# Shaping a minibinder against a Nocardia DUF397 protein

The starting design is a 69-residue minibinder built around two helices, and it has no reliably predicted position on its target, a DUF397 domain-containing protein from Nocardia. Every structure here is computed, as is every gain, loss or tie; none is measured.

Target sequence: MRNENVPRYRPDTGYTKSSFSEGGGNCVEVKFANECVLIRDSKYTGPADEQPTLPIPAASWPLFLDLILSGESGTLDSGVTIVVHPDRRATITAADVTLDYTPDEWDAFTKGVADGQFAHT

Starting design: QQQQHQLQGLSLAEQPAWVRAMLRILRKMKRKIEREKEKATDSDKEILEEFGRNVQRNIREYERNLAQQ

Predicted structure:
């Protein structure tokens, strides 16, 4: 069953986004894989095979969600770092990848997290 | 070296340790939502009640998963 909140085409991408991003266009995109969760930025406009993609070890996913819910900056033992800036932008860094999100993108993502949309059930 | 990657090729959902870790976080989410509801205005409270229902549904799914293992 396809998720009605994701644009109808995304052949085999497997990326999802928060339903609170509906209509905004730019968002945090999340893909669950066997060994990691992949994070990317829908704002990227370059070559698809070069799109920065940030891996979070799957075993760290519960702790990543917990950090998001805290609203605080922090670094997980896996080396994944979240910085929530005073102007409410957010930056996620891991594995030499850095993703920067606007306040609106980050707000939509954190609401999706709090709503349980990324628990991967 | 993560234990999940070495357990006989099982997916994460088939690994009791990972499922228990997700349950701990989901239950923590639920408790945080309940605490925030106590402080909330009427409009924020309604949103938090919806979050609580959705997280509780996730908890039940993970509990069912664990019971089947």
């Amino acid at each position: 069953m396809r998720n009605e909140n994701v644009p109808r085409y995304r052949p085999d991408t497997g990326y999802t986004k928060s339903s609170f991003s509906e209509g905004g266009g730019n968002c945090v995109e999340v893909k669950f894989a066997n060994e990691c969760v992949l994070i990317r930025d829908s704002k990227y406009t370059g070559p698809a095979d070069e799109q920065p993609t940030l891996p979070i070890p799957a075993a760290s996913w519960p702790l990543f969600l917990d950090l998001i819910l805290s609203g605080e900056s922090g670094t997980l033992d896996s080396g994944v770092t979240i910085v929530v800036h005073p102007d409410r932008r957010a930056t996620i860094t891991a594995a030499d990848v850095t993703l920067d999100y606007t306040p609106d993108e980050w707000d939509a993502f954190t609401k999706g997290v709090a709503d349980g949309q990324f628990a991967h059930t | 070296q993560q234990q999940q990657h070495q357990l006989q090729g099982l997916s994460l959902a088939e690994q009791p340790a990972w499922v228990r870790a997700m349950l701990r976080i989901l239950r923590k989410m639920k408790r945080k939502i309940e605490r925030e509801k106590e402080k909330a205005t009427d409009s924020d409270k309604e949103i938090l009640e919806e979050f609580g229902r959705n997280v509780q549904r996730n908890i039940r799914e993970y509990e069912r998963n664990l019971a089947q293992q």

Each mutant is made from the best design so far, the incumbent, and compared with it. Edits are always to the binder.

## 1. What does Phe51 to Trp do?

Phe51, in the second helix, has no established target partner. The mutant scores below the incumbent. With the larger ring, the binder's placement remains uncertain.

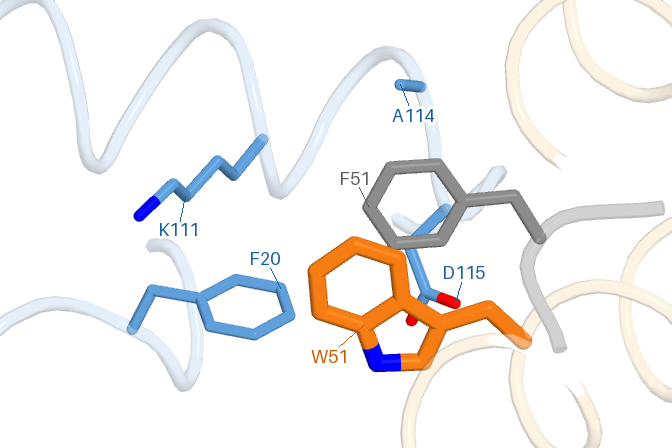
Phe51 to Trp near target Phe20, Lys111, Ala114 and Asp115, with the old side chain gray, the new one orange and target residues blue. Each close-up shows one of several predicted models, with close polar atoms joined by dashes; the text follows the consensus of the predictions, so the two can differ.

## 2. How do Lys28 to Leu and Phe51 to Ile fare?

These residues, one in each helix, have no known contacts. Replacing both is predicted to be damaging. No convincing pose emerges, and the effects of losing a charge and a ring cannot be separated.

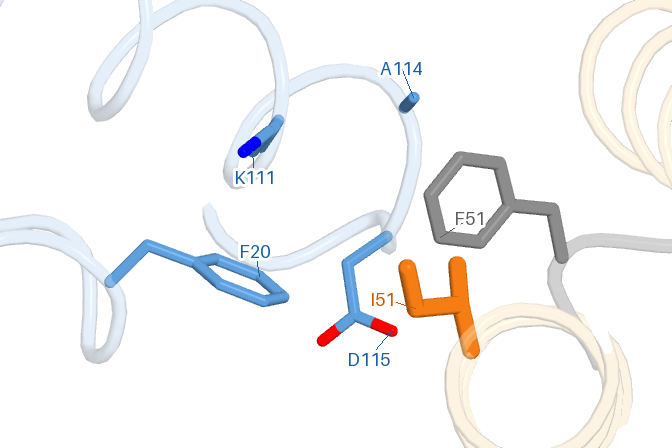
Phe51 to Ile near target Phe20, Lys111, Ala114 and Asp115.

## 3. What about Met22 to Tyr, Met29 to Val, Phe51 to Arg and Asn58 to Ile?

Two edits fall in each helix, at positions without defined partners. Together they are expected to reduce affinity. The binder still does not settle, and no single edit can be blamed.

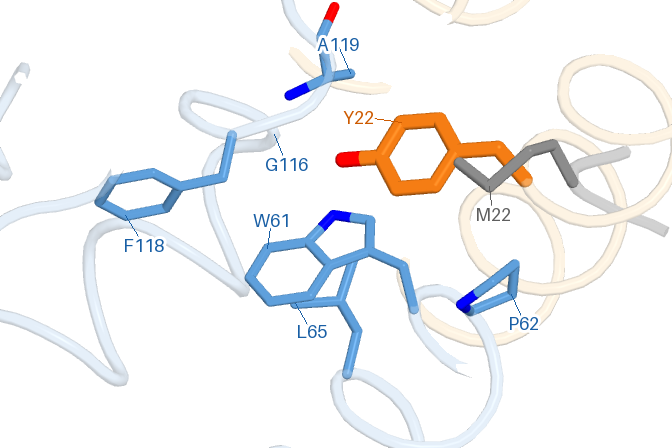
Met22 to Tyr near target Trp61, Pro62, Leu65 and Ala119.

## 4. What follows from Lys32 to Arg and Asn54 to Val?

Neither Lys32 in the first helix nor Asn54 in the second has reliable contacts. This mutant scores below the incumbent. It keeps a positive charge and trades an amide for a hydrophobic branch, but remains unplaced.

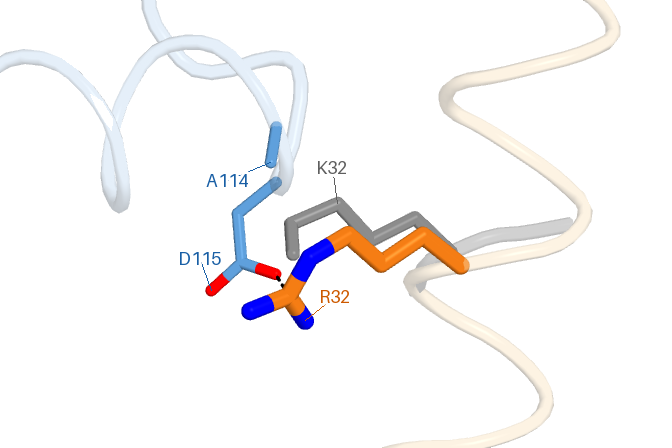
Lys32 to Arg near target Ala114 and Asp115, with the old binder overlaid on the new pose.

## 5. How does Met22 to Phe compare?

Met22 is a flexible first-helix residue with no assigned partner. A rigid ring here is predicted to be damaging. Without a trustworthy pose, contacts cannot say why.

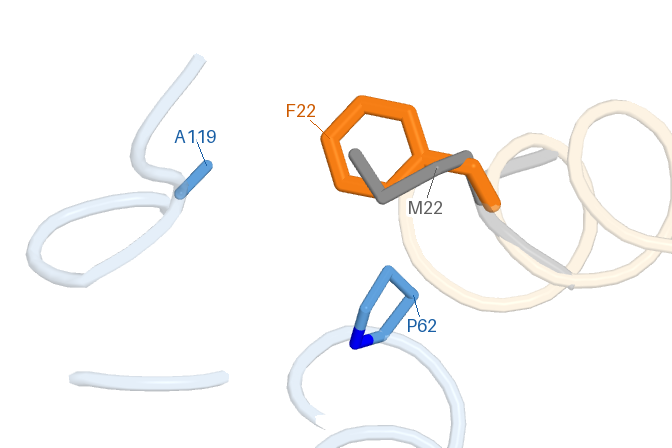
Met22 to Phe near target Pro62 and Ala119, with the old binder overlaid on the new pose.

## 6. What does Asn54 to Tyr do?

Asn54 is small and polar, with no known target contact. Tyrosine is expected to reduce affinity. The pose stays unresolved, and the starting design remains the incumbent.

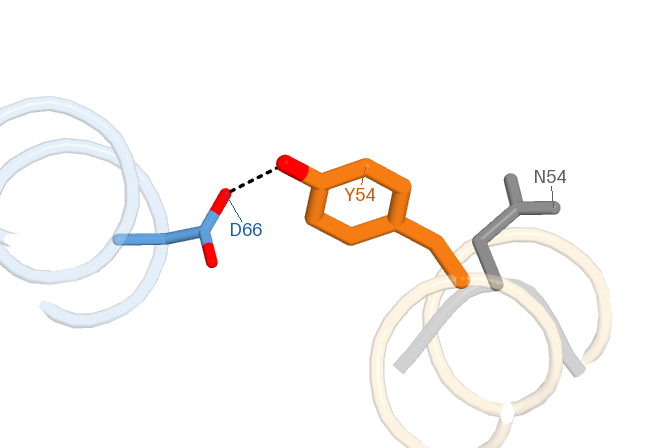
Asn54 to Tyr near target Asp66, with the old binder overlaid on the new pose.

## 7. How do Ile25 to Val and Asn58 to Leu fare?

Ile25 in the first helix and Asn58 in the second have no established contacts. The pair is predicted to be advantageous and is carried forward. A credible pose appears, with Val25 against target Pro62 and Leu58 against target Gly116 and His120. Nonpolar packing from both helices may anchor the binder, though neither edit is tested alone.

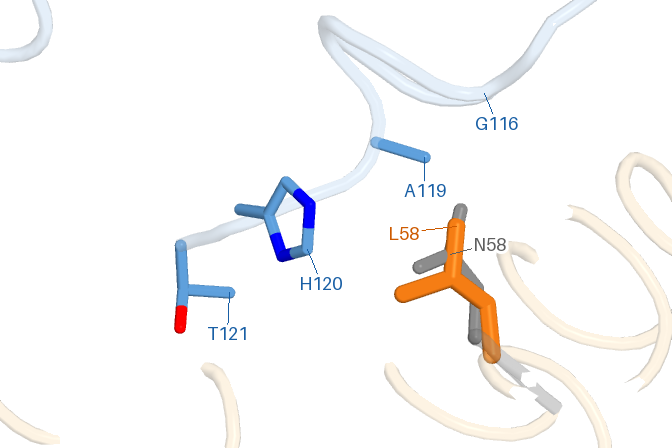
Asn58 to Leu near target Gly116, Ala119, His120 and Thr121.

## 8. What about Leu12 to Ile, Met29 to Leu, Ile33 to Val and Phe51 to Arg?

Leu12, in a loop, touches target Ala58. In the first helix, Met29 meets target Leu69 and Val113, while Ile33 grazes Ala114. Phe51 rests on target Phe20, Ala114 and Asp115.

The mutant scores far above the incumbent and replaces it. The pose shifts: Ile12 covers target Ala58 and Ala59, Leu29 meets Leu69 and Ala114, Val33 has no steady partner, and Arg51 lies against Ala114 and Asp115. Binder Gln6 and Leu10 also reach target Phe32, and Leu7 reaches His120. Better overall seating and a positive charge beside Asp115 may help, but the credit belongs to the set.

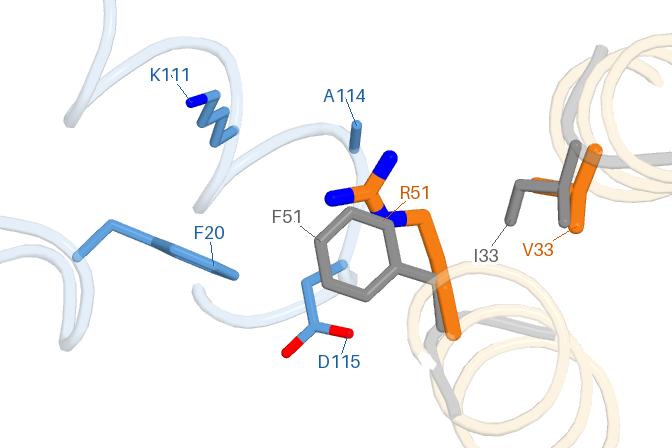
Phe51 to Arg and Ile33 to Val near target Phe20, Lys111, Ala114 and Asp115.

## 9. What follows from His5 to Tyr, Leu10 to Asp, Met22 to Leu and Arg51 to Asn?

In the opening loop, His5 brushes target His120 and Thr121, and Leu10 touches Phe32, Val37 and Ala58. Met22 sits on target Pro62, Leu65 and Ala119, and Arg51 on Ala114 and Asp115.

The combination is predicted to be severely damaging. The pose becomes unreliable. Placing an acid against a hydrophobic patch is one plausible cause among several.

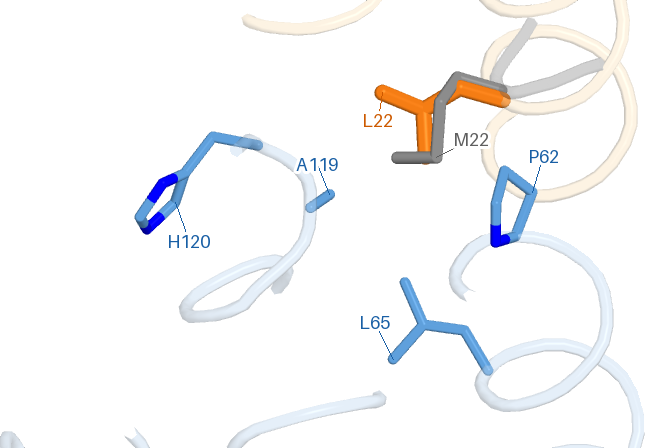
Met22 to Leu near target Pro62, Leu65, Ala119 and His120.

## 10. What does Arg51 to Trp do?

Arg51 lies along target Ala114 and Asp115. The edit is expected to reduce affinity sharply. Trp51 keeps both partners and adds Phe20 and Lys111, but binder Gln6, Leu7 and Trp18 lose their respective contacts with target Phe32, His120 and Trp61. In this design, the ring may gain local packing at the expense of fit elsewhere.

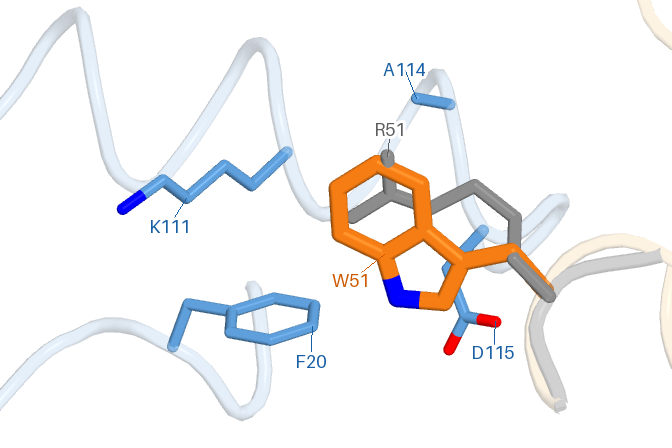
Arg51 to Trp near target Phe20, Lys111, Ala114 and Asp115, with the old binder overlaid on the new pose.

## 11. How do Trp18 to Phe, Glu38 to Lys, Glu50 to Arg and Arg51 to Phe fare?

Trp18, in the first helix, hydrogen-bonds to the backbone of target Ala58 and leans on Trp61 and Pro62. Arg51 touches target Ala114 and Asp115; neither helical glutamate has a lasting partner.

This mutant scores far below the incumbent. No dependable pose survives. Altering two interface residues while reversing two charges leaves the cause ambiguous.

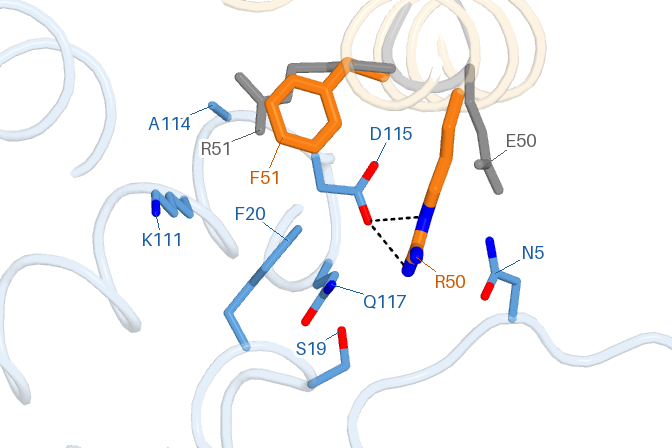
Arg51 to Phe and Glu50 to Arg near target Phe20, Lys111, Asp115 and Gln117.

## 12. What about Trp18 to Phe alone?

Trp18 offers a broad ring to target Trp61 and Pro62 and a hydrogen bond to Ala58. The edit is predicted to be damaging. Phe18 touches Ala58 and Pro62 but lacks the indole NH, probably an important anchor. The pose shifts, and binder Gln6, Leu7 and Leu10 lose contacts, although Arg51 gains a salt bridge to target Asp115.

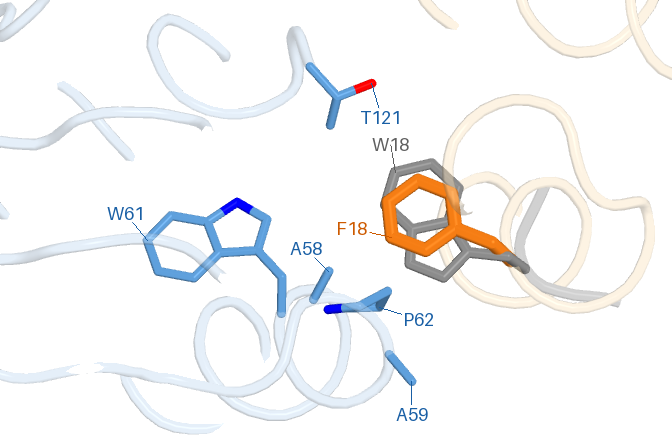
Trp18 to Phe near target Ala58, Trp61 and Pro62.

## 13. How does Val55 to Ala compare?

Val55, in the second helix, only skims target Ala114 and Asp115. Alanine is predicted to be tolerated, with little change, so the incumbent stays. Ala55 has no steady contact, and a few interactions elsewhere lapse, including binder Glu61's hydrogen bond to target Thr121. The position seems peripheral.

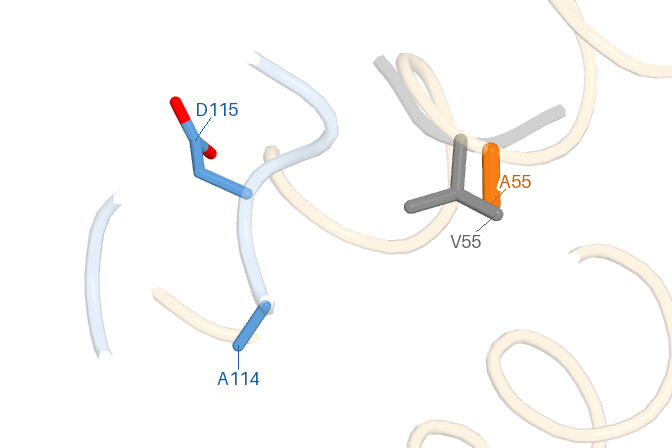
Val55 to Ala near target Ala114 and Asp115.

## 14. What does Leu29 to His do?

Leu29 nestles against target Leu69 and Ala114. Histidine is expected to enhance affinity, and this mutant becomes the incumbent. His29 keeps both contacts and adds a hydrogen bond to the Ala114 backbone, which leucine's side chain cannot make and which likely explains the gain. Binder Arg51 also forms a salt bridge with target Asp115, and Tyr62 bonds to the His120 backbone, while Gln6, Leu7 and Asn54 lose interactions.

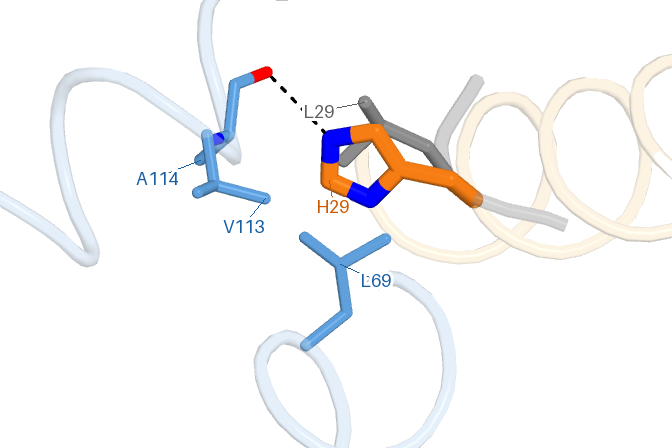
Leu29 to His near target Leu69, Val113 and Ala114.

## 15. How does Met22 to Tyr fare?

Met22 fits among target Pro62, Leu65 and Ala119. The mutant scores below the incumbent. Tyr22 keeps those partners, but the pose moves and binder Trp18 loses target Trp61. A stiff ring probably fits less easily than methionine, consistent with the earlier phenylalanine result.

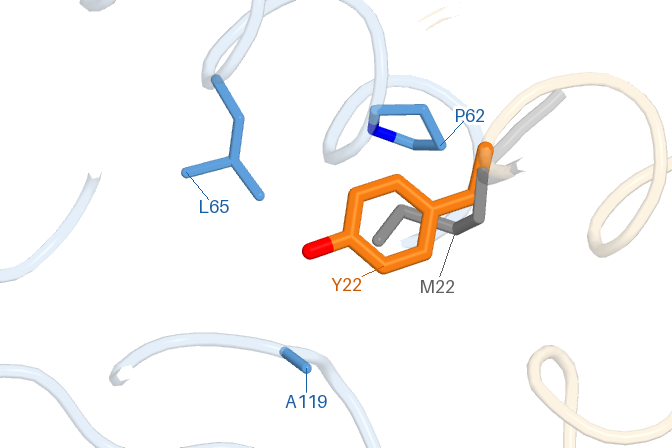
Met22 to Tyr near target Pro62, Leu65 and Ala119.

## 16. What follows from Arg51 to Trp and Asn65 to Gln?

Arg51 touches target Ala114 and forms a salt bridge with Asp115; Asn65, further along the second helix, has no steady partner. The pair is predicted to be tolerated, roughly tying with the incumbent, and is not kept.

Trp51 packs against target Lys111, Ala114 and Asp115, while Gln65 stays free. Binder Asn54 regains a hydrogen bond to Asp115, but Glu50 comes close to that like charge and Trp18 loses target Trp61. The contacts do not clearly explain the contrast with mutant 10; His29 or Gln65 may matter.

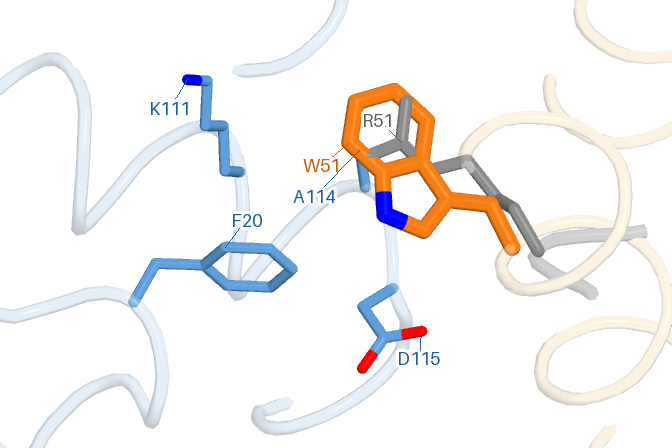
Arg51 to Trp near target Phe20, Lys111, Ala114 and Asp115.

## What does this target want from a binder?

The overall best is mutant 14, which scores far above the start and has a confidently predicted interface. It carries Leu12 to Ile, Ile25 to Val, Met29 to His (by way of Leu), Ile33 to Val, Phe51 to Arg and Asn58 to Leu.

Final design: QQQQHQLQGLSIAEQPAWVRAMLRVLRKHKRKVEREKEKATDSDKEILEERGRNVQRLIREYERNLAQQ

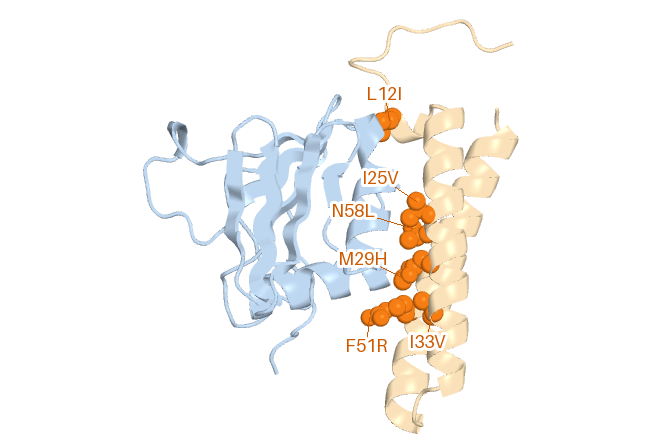
The final complex, with the target pale blue, the binder pale orange and side chains that differ from the start as orange spheres.

The predictions favor nonpolar packing along the target helix running from Ala58 to Leu69, supplied by binder Ile12, Trp18, Ala21, Met22 and Val25, with Leu58 covering target Gly116 and Ala119. They also favor rings that both pack and hydrogen-bond to target backbone: Trp18 at Ala58 and His29 at Ala114 have support from single edits, and Tyr62 does likewise at Ala119 and His120.

Polar contacts complete the modelled interface. Binder Lys28 and Arg51 pair with target Asp66 and Asp115, while Lys32 bonds to the Leu69 backbone and Glu61 to Thr121. Position 55 appears forgiving. The predictions discourage phenylalanine at 18, aromatic rings at 22 and tryptophan at 51, which at best ties despite touching more of the target.